# Designing a minibinder against a bacterial OsmC family protein

Target sequence: MEAIRNAIEAASGKLAEHPEMAVGTDAAALAGHEEGLRFRVDGPNGAITTDMSESVGGGASAPTPGWLMRAALAACDATTVAMEAARDGIELSDLTVSVESDTDFRGVLGVEGAPHPGPLAVRVRIELAAPDATEDQLREIVRRAEARSPVRDAIAREVSMSTEIETASPAPSS

Starting binder, 72 residues: MSSRRRVELFLLLAFRPRDGGGREETRVVVLSADVDEEAAEAEAARLRREADEIAASSNATVLSSELEIETL

This is the structural model for those sequences.
């Protein structure tokens, strides 16, 4: 019996019947400055700390924001694979996802020559195994997971983005 | 004109139990890269080399190795 499969099927049925309930606003992540290039990022279930390497003036005291992007993709792909396997009633004996990227750091530093500041390439490795699952079953699980992974989709698409900027000037001294 | 590509390789492996008894375990390794269009062929070559290395280092039979390039 798979509680995950039952929950997914119940949720899917509910949203198929009531699509007006499907759209929501995800909980915000709030980055606050600590010191140097170190930030605390607060969310609904705790906080994460970020920093940068010493080569760019950071403290090397925590993962970089770029690494968090890779971690989010790895976790999201892994989660969606597990959900699709559960939907099919297949118990995975192994599941790992790793994410790498190549970046030309001239982009973020404003040095000419980089095509863009974001990654030149993002590479994902998904490895899964299951007792008695056929190759077709495992292939279908991965194909559906790739189509349904929200972080993967966000990286692969141009997502609407808006920015509000509020500034404050210090009062002149005298 | 400027477009992104997904280069993807599905490597399917069959692992045999050491003692020759029991069930054969199927394992899928998916290598996926999202790259700029101009890098796609080089990335495909890299993924094929990586799949060859995985296959060579594994105690498994290669069932299939299929590469696709997709416009995002």
């Amino acid at each position: 019996m798979e509680a995950i499969r039952n929950a997914i099927e119940a949720a899917s049925g509910k949203l198929a019947e009531h699509p007006e309930m499907a759209v929501g606003t995800d909980a915000a992540a709030l980055a606050g400055h600590e010191e140097g290039l170190r930030f605390r990022v607060d969310g609904p279930n705790g906080a994460i700390t970020t920093d940068m390497s010493e080569s760019v003036g950071g403290g090397a005291s925590a993962p970089t924001p770029g690494w968090l992007m890779r971690a989010a993709l790895a976790a999201c792909d892994a989660t969606t694979v597990a959900m699709e396997a559960a939907r099919d009633g297949i118990e995975l004996s192994d599941l790992t996802v790793s994410v790498e990227s190549d970046t030309d750091f001239r982009g973020v530093l404003g040095v000419e020559g980089a095509p863009h500041p974001g990654p030149l390439a993002v590479r994902v490795r998904i490895e899964l195994a299951a007792p008695d699952a056929t190759e077709d079953q495992l292939r279908e699980i991965v194909r559906r997971a790739e189509a349904r992974s929200p972080v993967r989709d966000a990286i692969a698409r141009e997502v609407s983005m808006s920015t509000e900027i509020e500034t404050a000037s210090p009062a002149p001294s005298s | 004109m400027s477009s992104r590509r997904r280069v993807e390789l599905f490597l399917l492996l069959a692992f045999r139990p050491r003692d020759g008894g029991g069930r054969e375990e199927t394992r899928v390794v998916v290598l996926s890269a999202d790259v700029d269009e101009e890098a796609a062929e080089a990335e495909a070559a890299r993924l094929r080399r990586e799949a060859d290395e995985i296959a060579a280092s594994s105690n498994a039979t290669v069932l299939s190795s299929e590469l696709e390039i997709e416009t995002l």

The site combines a target β-strand with neighbouring helices. Binder strand 2 pairs with the target strand through backbone hydrogen bonds to V122, V124, I126 and L128. On one face of the joined sheet, binder side chains meet target R123, R125 and E127. On the other they meet the helices, where hydrophobic L138 and V142 lie among charged E135, R139, E146 and R152.

All structures and outcomes here are computed predictions, not laboratory measurements. Each design is made from, and compared with, the best so far, called the baseline.

## Strand 2 and its neighbours

A33->W, on binder strand 2, ranks worse than the starting baseline. Tryptophan rests against target R123 as alanine does, and binder S64 gains a hydrogen bond to target R139. These contacts do not explain the drop.

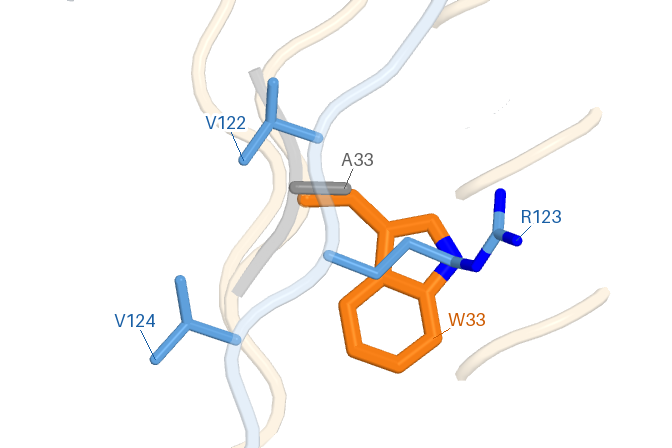
A33->W beside target V122, R123 and V124, with the old side chain gray, the new one orange and target residues blue. The close-ups each come from a single predicted structure, whose polar contacts are dashed; only those that persist from model to model count as bonds in the text.

E25->V, early in the same strand, is predicted to impair binding. Glutamate lies against target A129, whereas the shorter valine only grazes it, so reach may matter here.

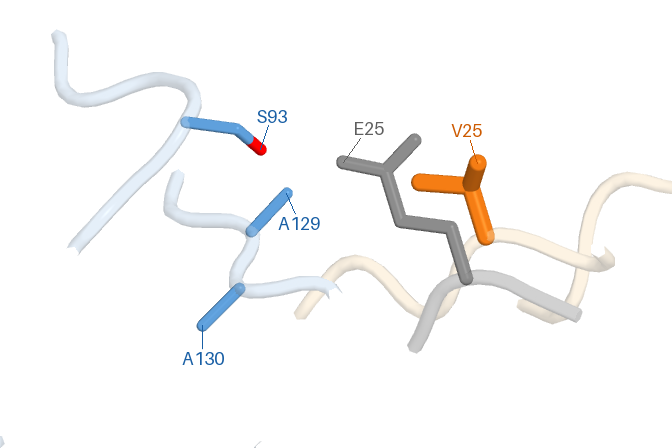
E25->V with target S93, A129 and A130.

R6->W, on strand 1, leaves predicted affinity about unchanged. Arginine sits against target R152 despite their shared positive charge, while tryptophan hardly reaches it. Relief of repulsion may offset the lost packing. The baseline keeps R6.

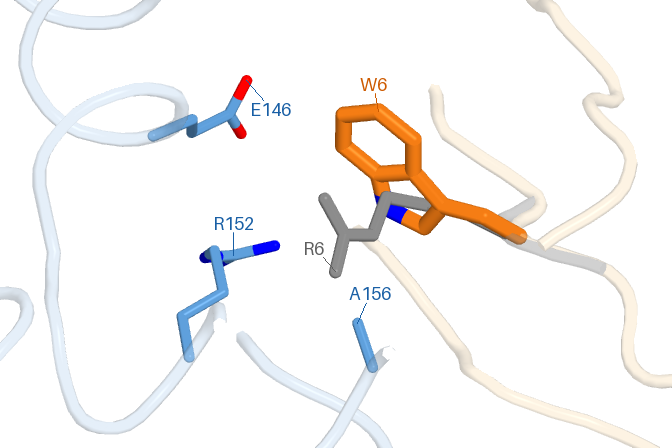
R6->W with target E146, R152 and A156.

T26->N/D34->F/I54->E scores far below the baseline. Beforehand, T26 on strand 2 brushes target L128, A129, A130 and E135, D34 pairs with the backbone of target V122, and I54 on helix 1 leans on target R125. The variant cannot be placed reliably on the target, and no substitution can be singled out as the cause.

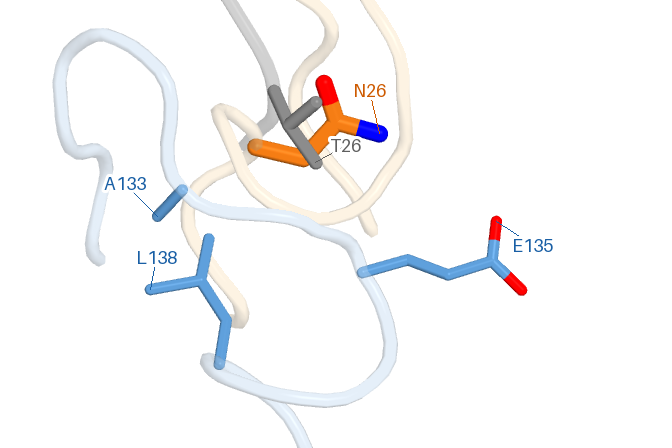
T26->N laid onto the earlier design's pose, with target A133, E135 and L138.

With V29->Q, predicted affinity falls sharply. Valine, midway along strand 2, packs against target R125 and E127; with glutamine, the arrangement of the complex becomes uncertain. Valine's β-branched shape favors strands and can cover the carbon-rich stems of charged side chains, jobs that flexible, polar glutamine probably does less well.

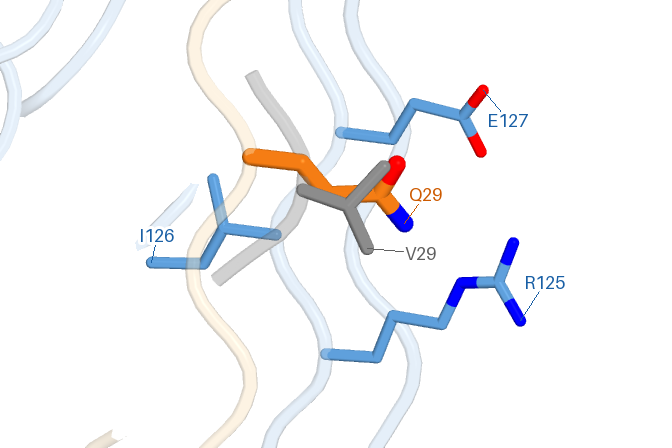
V29->Q laid onto the earlier design's pose, with target R125, I126 and E127.

## The binder's sheet and the target helices

F15->M, on strand 1, is predicted to improve binding and becomes the baseline. Neither side chain keeps steady contact with the target, so the effect is presumably indirect. Binder E25 now touches target P131, and T26 hydrogen-bonds to the backbone of target A130 and A133. Binder R46 is no longer close to like-charged target R123, although I54's packing against target R125 and E66's salt bridge to target R139 also go.

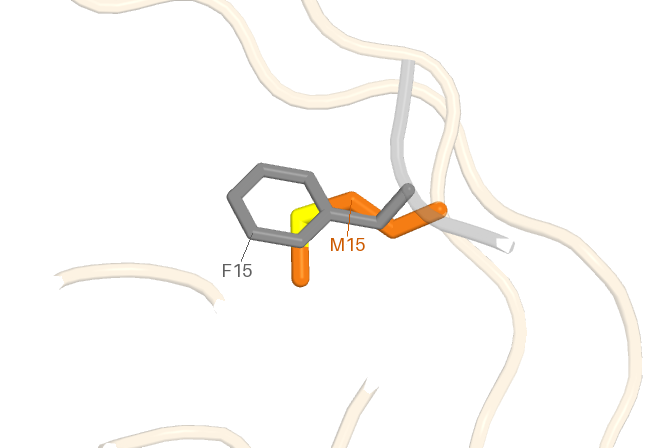
F15->M, with no target residue near enough to draw.

S32->T ranks worse than this baseline. Both residues pair with the backbone of target V124, but farther along the binder, R23 and E25 leave target P131 and T26 loses its bond to target A130. The extra methyl group may shift how strand 2 sits in this sequence background.

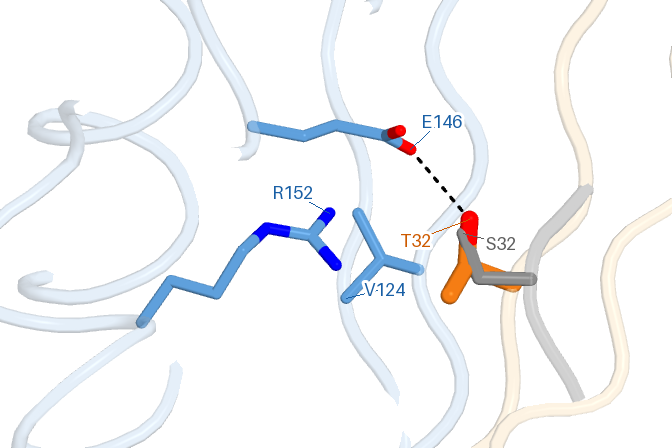
S32->T with target V124, E146 and R152.

Predicted affinity rises with L12->S, which is carried forward alongside M15. Leucine on strand 1 simply rests against target E135. Serine keeps that contact and adds a hydrogen bond, plausibly because a hydroxyl suits a carboxylate better than a hydrocarbon does. Binder F10 also gains packing against target V142, while R23 and D34 gain hydrogen bonds to the target backbone at P131 and V122, respectively.

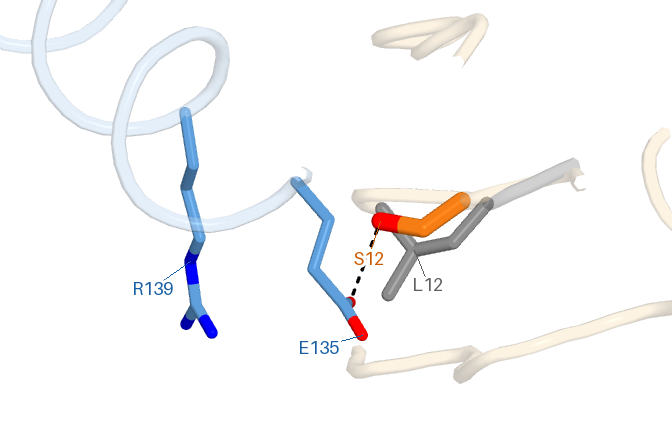
L12->S with target E135 and R139.

S12->H/T26->L/S32->W ranks far worse. In the baseline, S12 bonds to target E135, T26 bonds to target A130 and A133 while nestling against T134, E135 and L138, and S32 pairs with target V124. The variant yields no trustworthy complex. Each substitution swaps a small hydroxyl-bearing residue for a larger one, so crowding and lost hydrogen bonds are both possible causes.

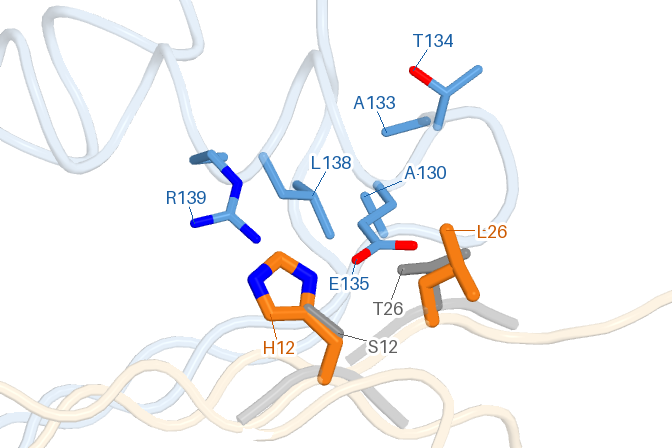
T26->L and S12->H with target A130, A133, T134, E135, L138 and R139.

S32->V alone is predicted to impair binding greatly. The backbone bond to target V124 survives, but the F10, R23 and D34 contacts that arrived with S12 disappear. Valine adds branching and removes the hydroxyl, which may be a poor match for the charged surroundings of target E146 and R152.

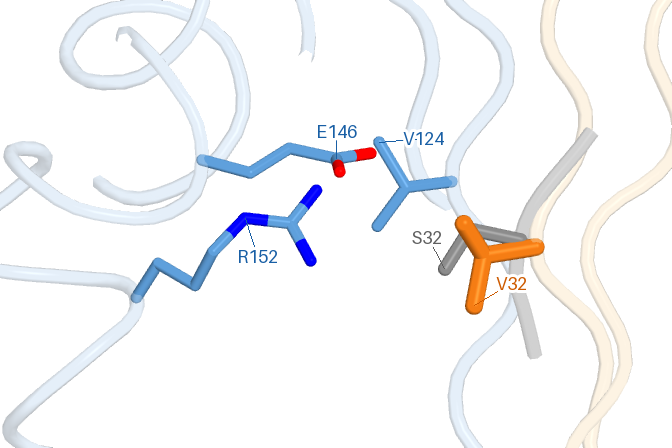
S32->V with target V124, E146 and R152.

## Both faces of the joined sheet

I54->K, on binder helix 1, scores far below the baseline. Isoleucine lies against target R125; lysine gives up that contact and only skims E127. A positive charge is probably unwelcome beside the arginine, and a new salt bridge from binder E50 to R125 does not rescue the design.

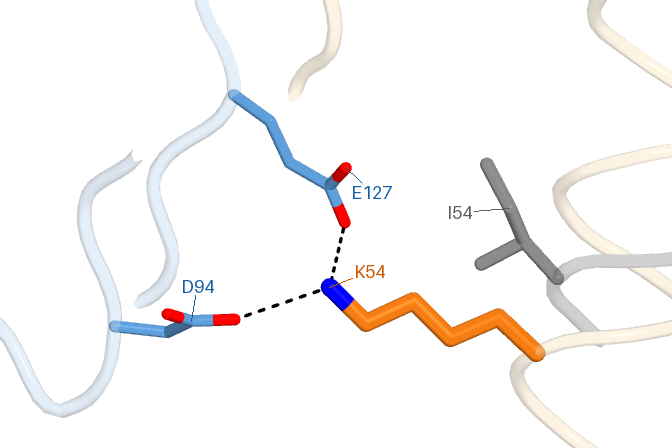
I54->K with target D94 and E127, the old binder laid onto the new pose.

E8->R, on strand 1, lowers predicted affinity. Glutamate sits near negatively charged target E146, while arginine settles against positively charged target R152, apparently trading one repulsion for another. Binder S12 also switches its hydrogen bond from target E135 to R139.

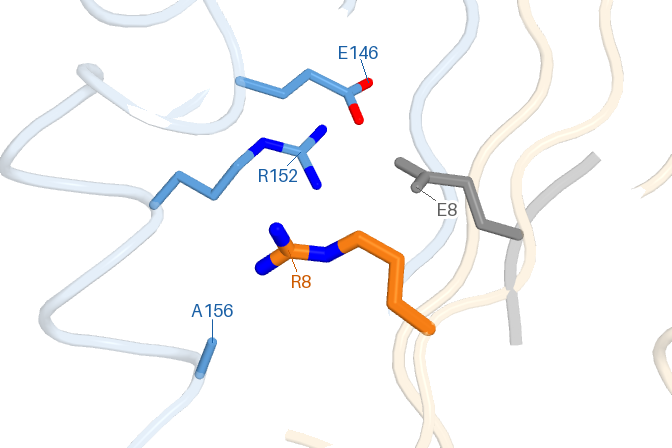
E8->R with target E146, R152 and A156, the old binder laid onto the new pose.

T26->Y/V35->R/S64->R ranks far worse. Tyrosine keeps the backbone bond to target A130 but loses threonine's bond to A133 and its packing against L138. Binder position 35 moves from target A121 to like-charged R123. On strand 3, R64 replaces serine's hydrogen bond to target E135 with a salt bridge, while S12 loses its own bond to that glutamate. Any of these changes could contribute.

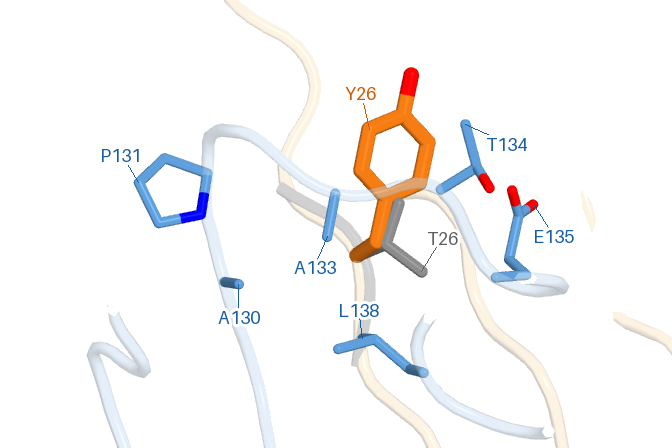
T26->Y with target A130, P131, A133, T134, E135 and L138.

## Strand 2 and the helical surface

V30->A is predicted to weaken binding. Pairing with the backbone of target I126 persists, but alanine loses valine's contact with target V142. The smaller side chain likely leaves this hydrophobic spot less well covered.

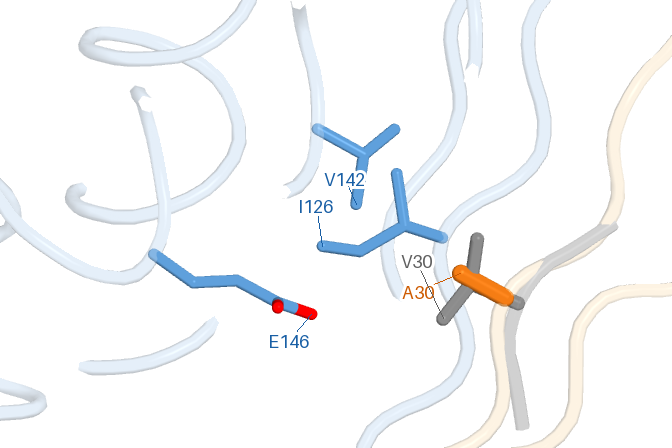
V30->A with target I126, V142 and E146.

E8->Y/V30->T/S32->T scores above the baseline, and all three substitutions are kept. Tyrosine replaces the like-charge encounter with target E146 by packing and a hydrogen bond. T30, similar in shape to valine, retains the contacts with target I126 and V142 and also bonds to E146. T32 stays paired with target V124 and now both touches and hydrogen-bonds to R152. Binder F10 loses its packing against target V142 and R143, and T26 its bond to A133.

The hydroxyls appear to serve this charged patch together. S32->T alone ranks worse on an earlier baseline, so either its effect depends on context or the other substitutions outweigh it. None can be credited individually.

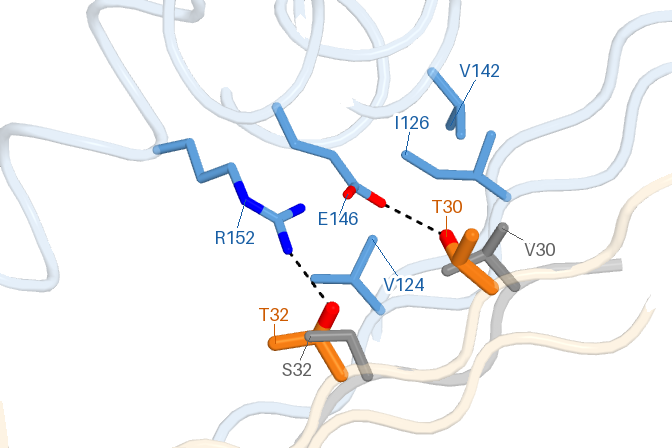
V30->T and S32->T with target V124, I126, V142, E146 and R152.

Predicted affinity falls steeply with R23->E/T30->A/T32->I. In the binder loop, arginine forms a salt bridge with target D132 and bonds to the backbone of P131; glutamate, sharing D132's charge, holds no lasting contact. A30 still touches target V142 but cannot hydrogen-bond to E146, and I32 lies against E146 instead of bonding to R152. The lost polar contacts plausibly share the responsibility.

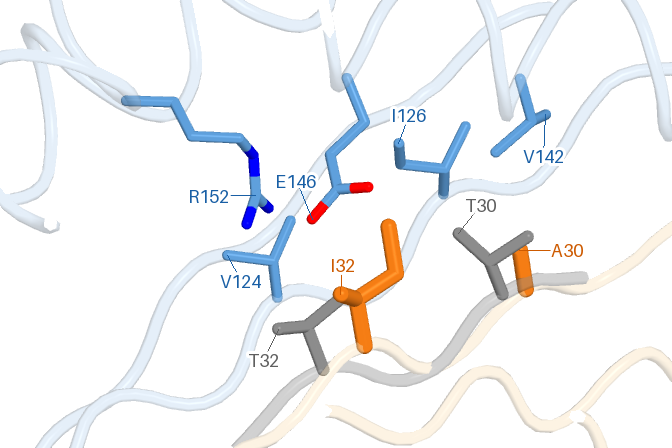
T32->I and T30->A with target V124, I126, V142, E146 and R152.

T26->W/D36->L/I54->Q ranks far below the baseline. Beforehand, T26 fits against target E135 and L138, D36 hydrogen-bonds to target H116, and I54 covers target R125. The variant's placement is too uncertain to read contacts from. Excess bulk at position 26 is one possible cause, but it cannot be separated from the other changes.

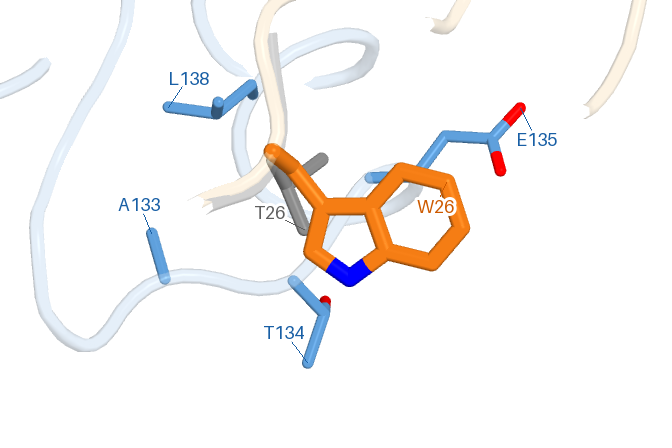
T26->W laid onto the earlier design's pose, with target A133, T134, E135 and L138.

## The whole interface

The best design carries E8->Y/L12->S/F15->M/V30->T/S32->T. It ranks far better than the start, and its interface is predicted with confidence.

Final sequence: MSSRRRVYLFLSLAMRPRDGGGREETRVVTLTADVDEEAAEAEAARLRREADEIAASSNATVLSSELEIETL

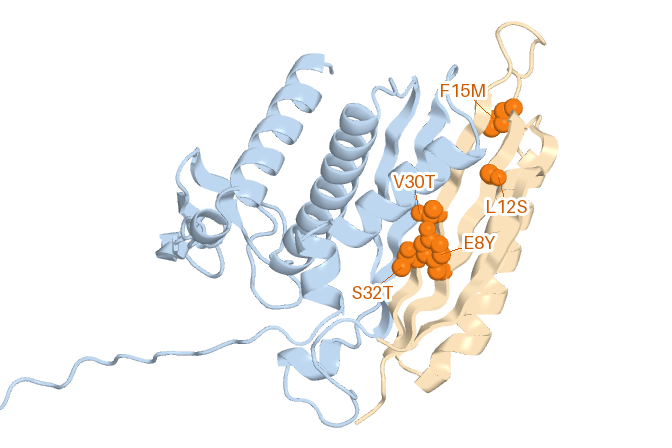
The final complex, with the target pale blue, the binder pale orange and side chains that differ from the start as orange spheres.

The predictions favor a binder whose strand 2 pairs with the target backbone through positions 28, 30, 32 and 34. Hydrophobic side chains support that pairing: V28 against target L128 and L138, and V29 and I54 against target R125. Binder arginines meet the target's acidic residues, R23 at D132 and R27 at D94 and E127.

Toward the helices, the predictions favor hydroxyl groups: S12 for target E135, and Y8, T30 and T32 as a set for target E146 and R152, with position 30 still covering V142. Methionine is preferred to phenylalanine at position 15, away from direct contact.

They disfavor glutamine at 29, lysine at 54, arginine at 8, alanine at 30, valine at 25, tryptophan at 33 and hydrophobic replacements at 32. T26 is prudent to keep, since every design replacing it ranks far worse, though always alongside other substitutions.